Sequence edits in a nanobody designed against a bacterial zeta toxin domain-containing protein

The target was a bacterial zeta toxin domain-containing protein: MNTQEKALEYLKVNKKKFLNAHTFGYQVQDIKTAIFTAGASGAGKTEYAISRKTKEHFLLHIDIDDVRDYFAPIGYNGTNASEYQKPASKGVNWVFDKATKNGYSLIMDSNFAEPTMAQSNIQRLLDKEYVIEINYIFRKLEACYVFAQKRESVTKRKVPMEVVKRTMKGSFDTTLYIKSTFKDAIILNLLDRENGKIHKNIDENRFLELLEKEIV

The starting nanobody, numbered sequentially along its chain, was: EVQLVESGGGVVQPGRSLRLSCAASGFTLYYYAIHWVRQAPGKGLEWIGNIHLYDITNYNPSLKSLVTISRDDSTNTLYLQMNSLRAEDTAIYYCARNKGYSGSRSTSIDYLGSWGKGTLVTVSS

Modelled complex:
């Protein structure tokens, strides 16, 4: 079995332990809220998610890096992150599914860069009567790259310029598509790290107007 | 400034195919809903279809089997491929962009803001 297959099996064998570790201590909320970060690698999504969770302790913070760390006993060390991407994504999906089944409020700390998955997740959340926010965190490409490189020096997971560019475009395109599809059923905010300005509850036209020239 | 310029019209024989182009400038075509609309002599405007982000296309059901809309992002150009042309396809063909983003899938021409000058297609023996 290759690394990916071993990691998938490891996750399956330990499913109950894994899910308990990532969902323990959370409670059903009267008003269920699902918060998504969006933005390029290096834009400041995790800093936003942590700041939000500090103020709203009931939010289950879902972060693929936490899921990747679960594979450390079987050889994950950061430099081999690509070999664990599919198993890590599966683990994230399992945590998300359990949280939504149990009625937990959550913050999904991700790039928000895959539109088919995003649409499916948003629809399921709407069916469960969640209040849904998308928080797009913007930095200019060069700044994203600088911060991604600083994070790479700690995590050892490579984030080359190509990845920053791909995630910037993917996250912008997905956010635009999802807001235009669901309209007022979701709240879209833009957090501009370049000037500190927060644009709350904007529509897709305003989102496009503010950022169109910045996306590569 | 937003500009849309159609080309590729002319006289064609019935049964033949024709490809129209719409060159866009002043905005990135990929991010906007862009539409093809036509007007036959003495008739009102008829919506043909549009293309959206991710190359999502919608077509007038009565024309769906006869037309294909595509986009080349590298040249910022929209295309309309028309097949099995008939005399009733004689019209001025326009490309147009929505006034705003809301209603991007609407077939209502009242929501179309920026228009090209059009290109004439005449289907005749």
């Amino acid at each position: 079995m290759n690394t990916q297959e071993k990691a998938l099996e490891y996750l399956k064998v330990n499913k109950k332990k894994f899910l308990n570790a990532h969902t323990f201590g959370y409670q059903v909320q009267d008003i269920k809220t699902a918060i998504f970060t969006a933005g390029a690698s290096g834009a400041g999504k995790t800093e936003y998610a942590i700041s939000r969770k500090t103020k709203e302790h009931f939010l289950l913070h879902i972060d693929i890096d936490d899921v990747r760390d679960y594979f450390a006993p079987i050889g994950y060390n950061g430099t081999n992150a690509s070999e664990y991407q599919k198993p890590a994504s599966k683990g994230v999906n399992w945590v998300f599914d359990k949280a939504t089944k149990n009625g937990y409020s959550l913050i999904m700390d991700s790039n928000f860069a895959e539109p088919t998955m995003a649409q499916s997740n948003i629809q399921r959340l709407l069916d469960k009567e969640y209040v849904i926010e998308i928080n797009y965190i913007f930095r200019k490409l060069e700044a994203c790259y600088v911060f991604a490189q600083k994070r790479e020096s700690v995590t050892k997971r490579k984030v080359p310029m190509e990845v920053v560019k791909r995630t910037m475009k993917g996250s912008f395109d997905t956010t635009l598509y999802i807001k235009s599809t669901f309209k007022d059923a979701i709240i879209l905010n833009l957090l501009d790290r370049e000037n500190g300005k927060i644009h709350k509850n904007i529509d897709e036209n305003r989102f496009l107007e503010l950022l169109e020239k910045e996306i590569v | 400034e937003v500009q849309l310029v159609e080309s590729g019209g002319g006289v064609v024989q019935p049964g033949r195919s024709l490809r129209l182009s719409c060159a866009a400038s002043g905005f990135t075509l990929y991010y906007y809903a862009i539409h093809w609309v036509r007007q036959a002599p003495g008739k009102g405007l008829e919506w043909i279809g549009n293309i959206h982000l991710y190359d999502i296309t919608n077509y007038n059901p009565s024309l769906k089997s006869l037309v294909t809309i595509s986009r080349d992002d590298s040249t910022n150009t929209l295309y309309l491929q028309m097949n099995s042309l008939r005399a009733e396809d004689t019209a001025i063909y326009y490309c147009a962009r929505n006034k705003g983003y809301s209603g991007s899938r609407s077939t209502s021409i009242d929501y179309l803001g920026s228009w090209g000058k059009g290109t004439l297609v005449t289907v005749s023996s």

All structures and binding changes described here were computed predictions, not experimental observations.

The first variant combined Tyr54Phe, Ile56Leu, Gly100Glu and Tyr101Phe, and its predicted binding outlook was positive. The starting nanobody had no reliable placement on the target, whereas this variant settled against a largely helical surface. In CDR2, Phe54 lay against target Pro115, Asp173 and Tyr177, and Leu56 also met Tyr177. In CDR3, Glu100 touched target Asn205, while Phe101 contacted target Leu176, Ser180, Glu204 and Leu208 and hydrogen-bonded to Asn205 through its backbone. Removing the tyrosine hydroxyls may have suited these partly nonpolar patches, although no edit was isolated. This variant became the parent.

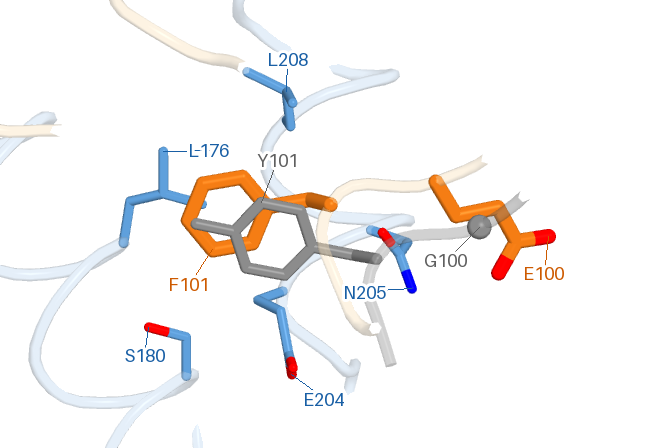
Tyr101Phe and Gly100Glu near target Leu176, Asn205 and Leu208, with old side chains gray, new ones orange and target residues blue. Throughout, dashed lines are the polar contacts of just the one model drawn; the text follows the consensus of the predictions, so the two can differ.

Adding Tyr31Leu, Ser102Thr and Tyr111Gly to the parent improved its modelled grip. In CDR1, Tyr31 had hydrogen-bonded to target Lys169 and Asp173 and touched Phe172, Leu176 and Leu208; Leu31 instead rested on target Glu212. Ser102's hydrogen bonds to target Glu204 and Asn205 gave way to a glancing contact with Lys183, and position 111 had no lasting contact either way. Binder Thr28 gained packing with target Val216, and binder Tyr30 with target Asp173, but the contacts did not clearly explain the improvement. All three edits were carried forward.

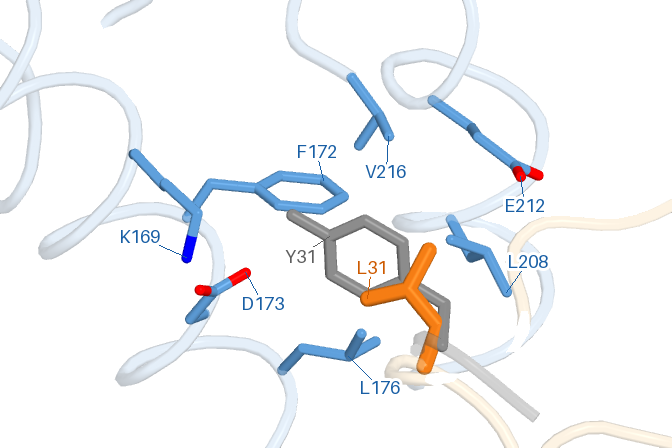
Tyr31Leu near target Lys169, Asp173 and Glu212.

Tyr30Phe, Phe54Glu, Leu56Phe and Thr102Tyr together gave a much worse predicted binder. No dependable complex emerged. Phe30 lacked the hydroxyl for Tyr30's hydrogen bond to target Asp173, and Glu54 put a negative charge where a ring had lain against that same aspartate. Either could have contributed.

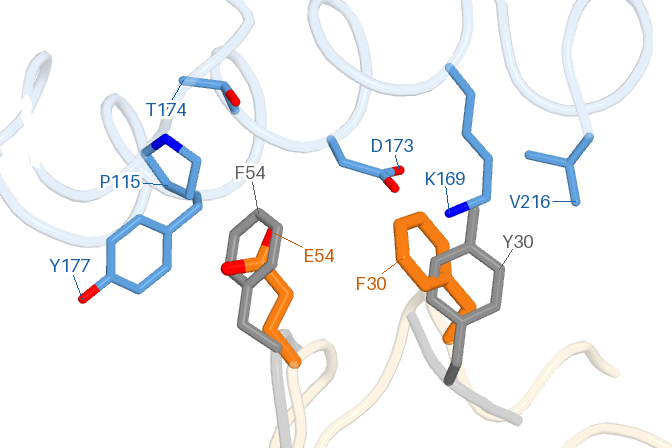
Phe54Glu and Tyr30Phe overlaid on the parent's pose, near target Pro115, Asp173 and Tyr177.

The variant with Leu53Phe, Phe101Tyr and Thr102Glu was compared with the parent, and its computed binding was judged far worse. It could not be placed reliably. A ring may have crowded Leu53's site against target Asp173 and Tyr177, or the restored hydroxyl at position 101 may have been unwelcome near target Leu176 and Leu208.

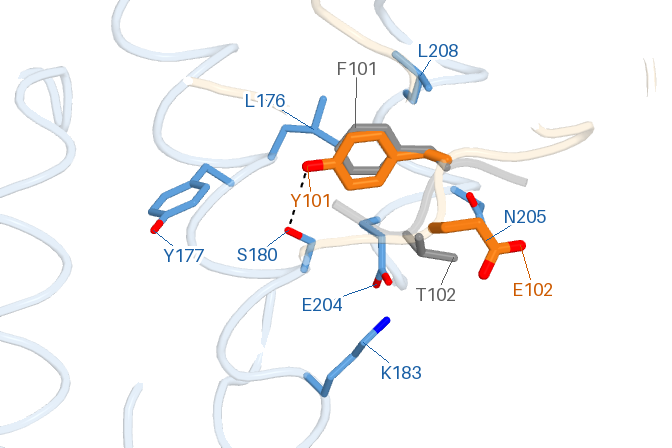
Phe101Tyr and Thr102Glu near target Leu176, Lys183 and Leu208.

With Tyr32Phe, Leu53Ile and Phe101His in place, the binder was predicted to fall far short of the parent. Its position on the target became uncertain. Tyr32 and Phe101 had both touched target Leu208, which a polar histidine might cover poorly, although the altered branching at position 53 could also have mattered.

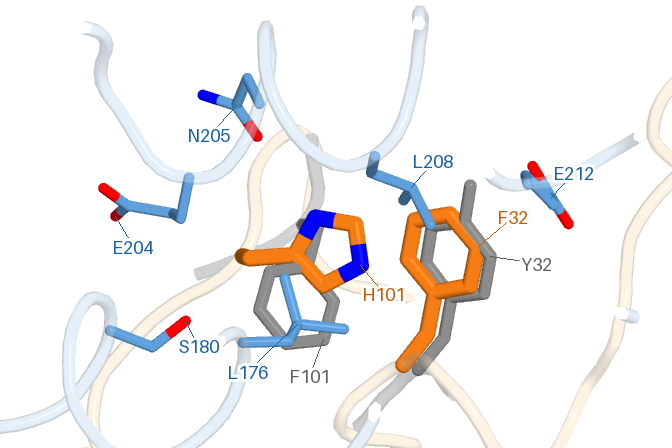
Phe101His and Tyr32Phe near target Leu176, Leu208 and Glu212.

For Leu31Met, Phe54Trp and Glu100Thr, the predicted outlook was strongly negative. No convincing bound arrangement remained. Tryptophan may have been too bulky for Phe54's place among target Pro115, Asp173 and Tyr177, but its effect could not be separated from those of the other edits.

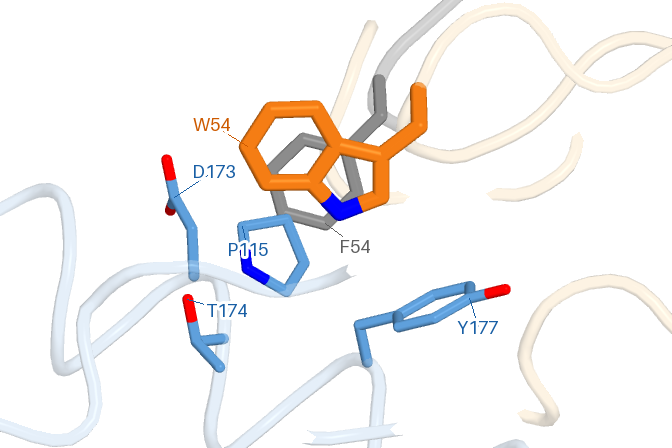
Phe54Trp near target Pro115, Asp173, Thr174 and Tyr177.

Introducing Leu31Asn alone greatly loosened the parent's modelled grip. Leu31 had rested on target Glu212, and the similarly sized but polar asparagine left the binder without a well-defined position. This suggested that leucine's nonpolar surface mattered, even beside a charged residue.

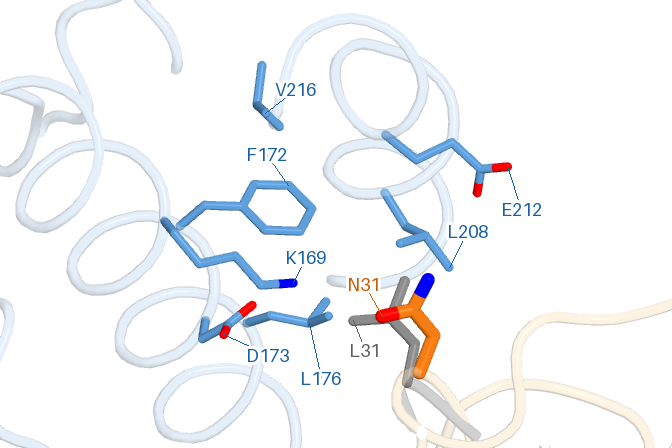
Leu31Asn near target Phe172, Leu176, Leu208 and Glu212.

Tyr30Ile on its own gave a much poorer predicted binder. Tyr30 had both lain against target Asp173 and hydrogen-bonded to it. Isoleucine offered neither the ring's reach nor a hydroxyl, which plausibly explained why no reliable complex formed.

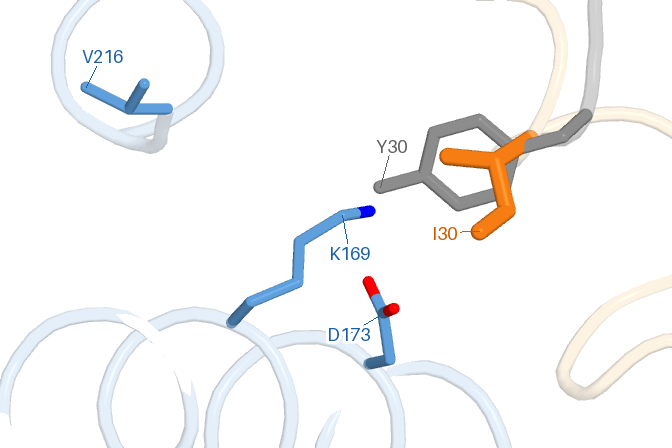
Tyr30Ile near target Lys169, Asp173 and Val216.

When the variant with Ile34Met, His52Gln and Gly103Thr was set against the parent, its computed binding was judged better. Gly103 had only grazed target Ser180, whereas Thr103 contacted target Tyr177 and Ser180 and hydrogen-bonded to the serine through both backbone and side chain. Gln52 lost histidine's faint contact with target Tyr177, and position 34 still had no steady partner. Binder Thr28 and Tyr32 gained hydrogen bonds to target Glu212. A small hydroxyl-bearing residue seemed well matched to the serine, though its contribution was not isolated. This variant became the parent.

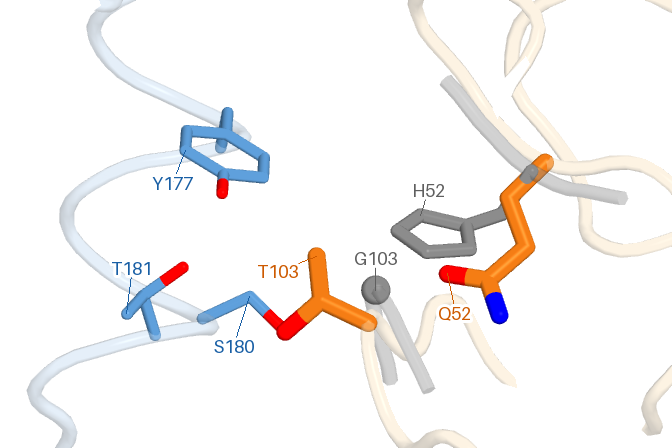
Gly103Thr and His52Gln near target Tyr177, Ser180 and Thr181.

Carrying Phe27Ser, Tyr30Ala and Thr103Tyr, the binder was expected to underperform the parent by a wide margin. Its placement was unresolved. Phe27 had scarcely reached target Glu212, but alanine removed a ring that had spanned target Lys169, Asp173 and Val216, and tyrosine was perhaps too large to reproduce Thr103's bonding to target Ser180.

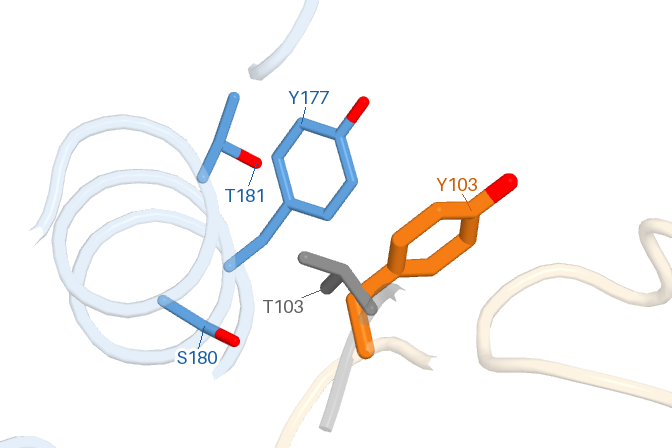
Thr103Tyr overlaid on the parent's pose, near target Tyr177, Ser180 and Thr181.

The predicted outlook for Thr28Tyr, Tyr30Ile and Thr103Leu was strongly negative. No trustworthy complex was obtained. The replaced side chains had hydrogen-bonded to target Glu212, Asp173 and Ser180, respectively. Because Tyr30Ile had been damaging alone, little could be inferred about the other two edits.

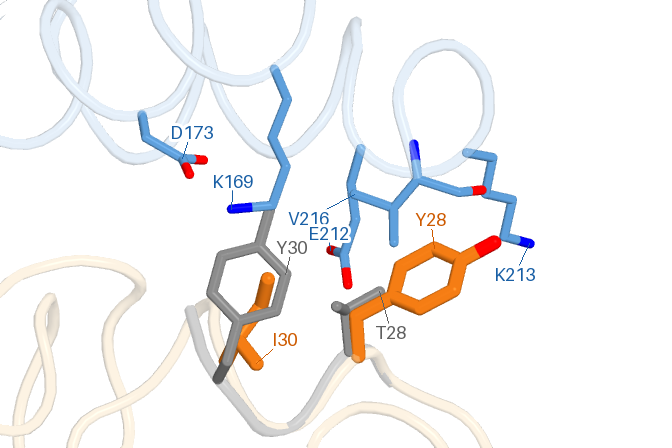
Tyr30Ile and Thr28Tyr overlaid on the parent's pose, near target Asp173, Glu212 and Val216.

Grafting Phe101Leu onto the parent tightened its modelled grip. Leucine kept the contacts with target Leu176, Glu204 and Leu208, but gave up Ser180 and the backbone hydrogen bond to Asn205. Elsewhere in the binder, Glu100 formed a salt bridge with target Lys183, Leu31 reached target Leu176, and Thr102 met target Tyr177. Thr28 lost some contact with target Glu212, and Tyr30 left target Lys169. The smaller nonpolar side chain may have let CDR3 settle more favorably while still covering the target's leucines. The edit was carried forward.

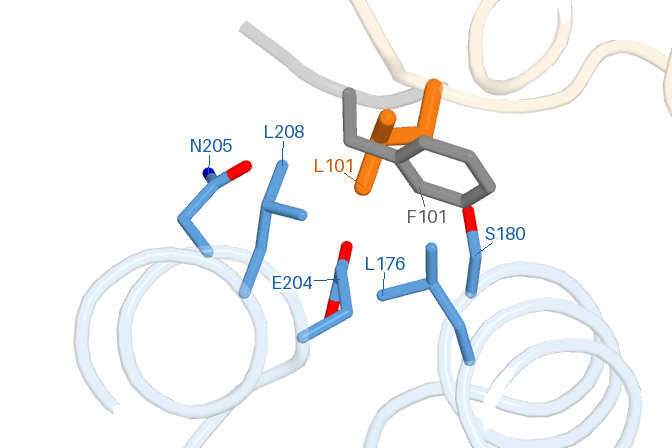
Phe101Leu near target Leu176, Glu204 and Leu208.

Thr28Asp alone gave a far weaker predicted binder. Thr28 had hydrogen-bonded to target Glu212, and the variant had no dependable placement. Replacing a hydroxyl donor with a carboxylate probably set two negative charges against each other.

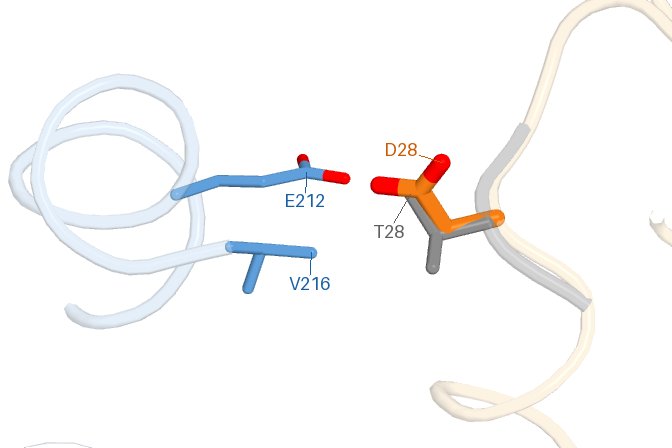
Thr28Asp overlaid on the parent's pose, near target Glu212 and Val216.

The variant with Phe54Leu, Glu100Gly and Leu101Phe was judged far worse than the parent in computed binding. Leu54 retained target Pro115 and Tyr177 but lost Asp173 and Thr174, and Gly100 could not form the salt bridge to target Lys183. Phe101 recovered its earlier contacts, while binder Leu31 left target Leu176 and binder Thr102 lost target Tyr177 and a backbone hydrogen bond to Ser180. The cost may therefore have been spread across all three loops.

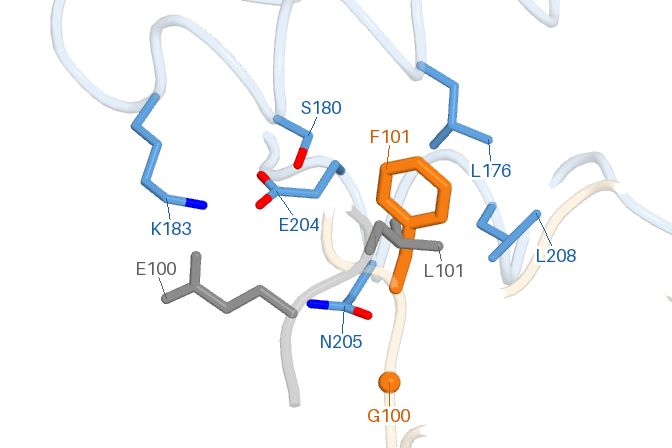
Leu101Phe and Glu100Gly near target Leu176, Lys183 and Asn205.

With Thr28Arg, Glu100Gln and Leu101Thr in place, the binder was predicted to trail the parent badly. Arg28 hydrogen-bonded to the target backbone at Glu212, Ile215 and Val216. However, neutral Gln100 lost the salt bridge, Thr101 touched target Asn205 and Leu208 but no longer Leu176 or Glu204, and binder Thr102 lost hydrogen bonds to target Ser180. The gains in CDR1 apparently did not offset the losses in CDR3.

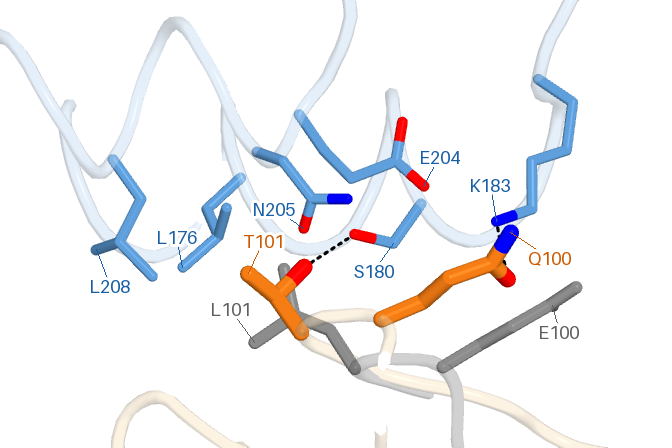
Leu101Thr and Glu100Gln near target Lys183, Asn205 and Leu208.

For Leu31Phe, Tyr32Lys and Glu100Pro, the computed outlook was sharply negative. The binder could not be positioned with confidence. Phenylalanine added bulk where Leu31 had met target Leu176, lysine brought charge where Tyr32 had brushed target Leu208, and proline removed the partner of target Lys183 while constraining the backbone. Any of these could have been responsible.

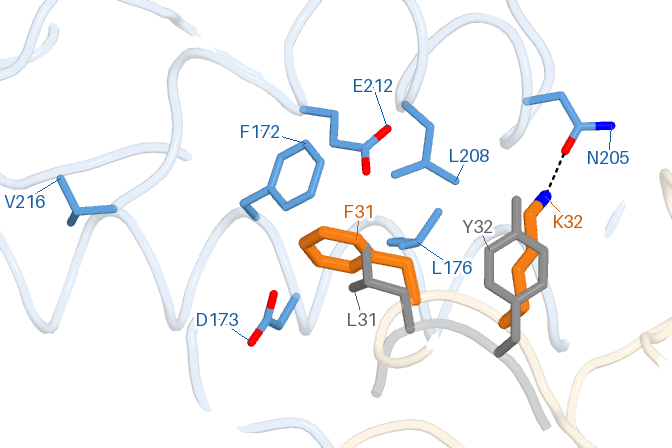
Leu31Phe and Tyr32Lys near target Leu176, Leu208 and Glu212.

Adding Ala33Pro, Phe54Leu and Leu101Phe to the parent greatly weakened its modelled grip. Position 33 made no lasting contact before or after. Leu54 again lost target Asp173 and Thr174, and Phe101 regained target Ser180. The salt bridge to target Lys183 disappeared even though binder Glu100 was retained, consistent with its depending on how the neighboring residue seated the loop.

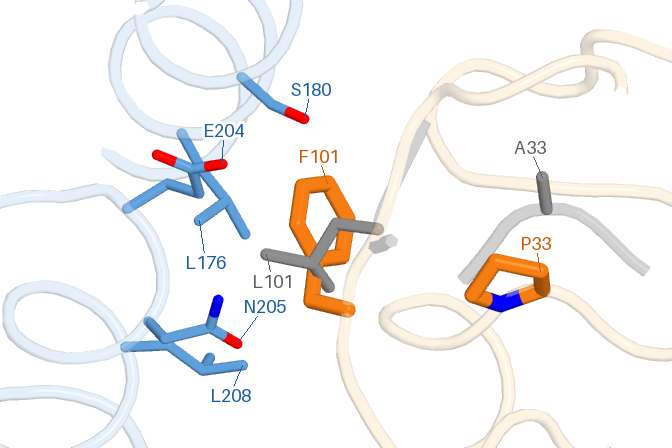
Leu101Phe and Ala33Pro, shown with target Leu176, Ser180 and Leu208.

The best design was the parent established by Phe101Leu. Relative to the start it carried Tyr31Leu, Ile34Met, His52Gln, Tyr54Phe, Ile56Leu, Gly100Glu, Tyr101Leu, Ser102Thr and Gly103Thr. Its predicted binding was far better than the starting nanobody's, and its interface was modelled with moderate confidence.

Its sequence was: EVQLVESGGGVVQPGRSLRLSCAASGFTLYLYAMHWVRQAPGKGLEWIGNIQLFDLTNYNPSLKSLVTISRDDSTNTLYLQMNSLRAEDTAIYYCARNKELTTSRSTSIDGLGSWGKGTLVTVSS

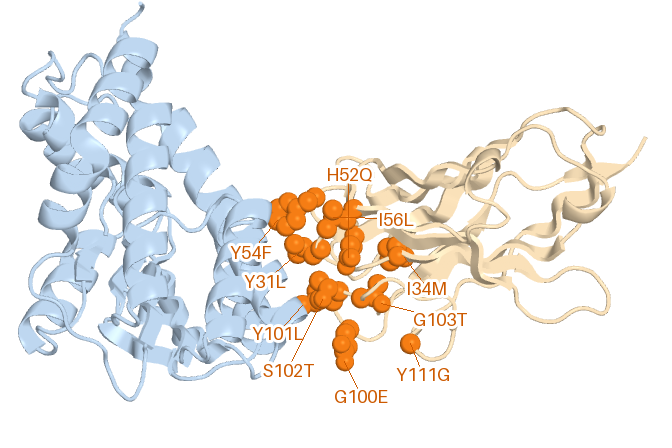
The final complex, with the target pale blue, the binder pale orange and side chains differing from the start as orange spheres.

Overall, the predictions favored closely fitting nonpolar side chains flanked by specific polar partners. In CDR1, these were a hydrogen-bond donor such as Thr28 for target Glu212, Tyr30 for target Asp173, and Leu31 for target Leu176. In CDR2, Leu53, Phe54 and Leu56 gathered around target Tyr177, with the phenyl ring also covering Pro115, Asp173 and Thr174. In CDR3, the predictions favored acidic Glu100 opposite target Lys183, leucine over phenylalanine at 101 against target Leu176 and Leu208, and threonines at 102 and 103, with Thr102 supplying the final hydrogen bonds to target Ser180. Single edits argued most directly against aspartate at binder position 28, isoleucine at 30 and asparagine at 31. Combined edits suggested, less firmly, avoiding charge or a change of size at 54, loss of the acid at 100, polar residues at 101, and bulky ones at 102 or 103.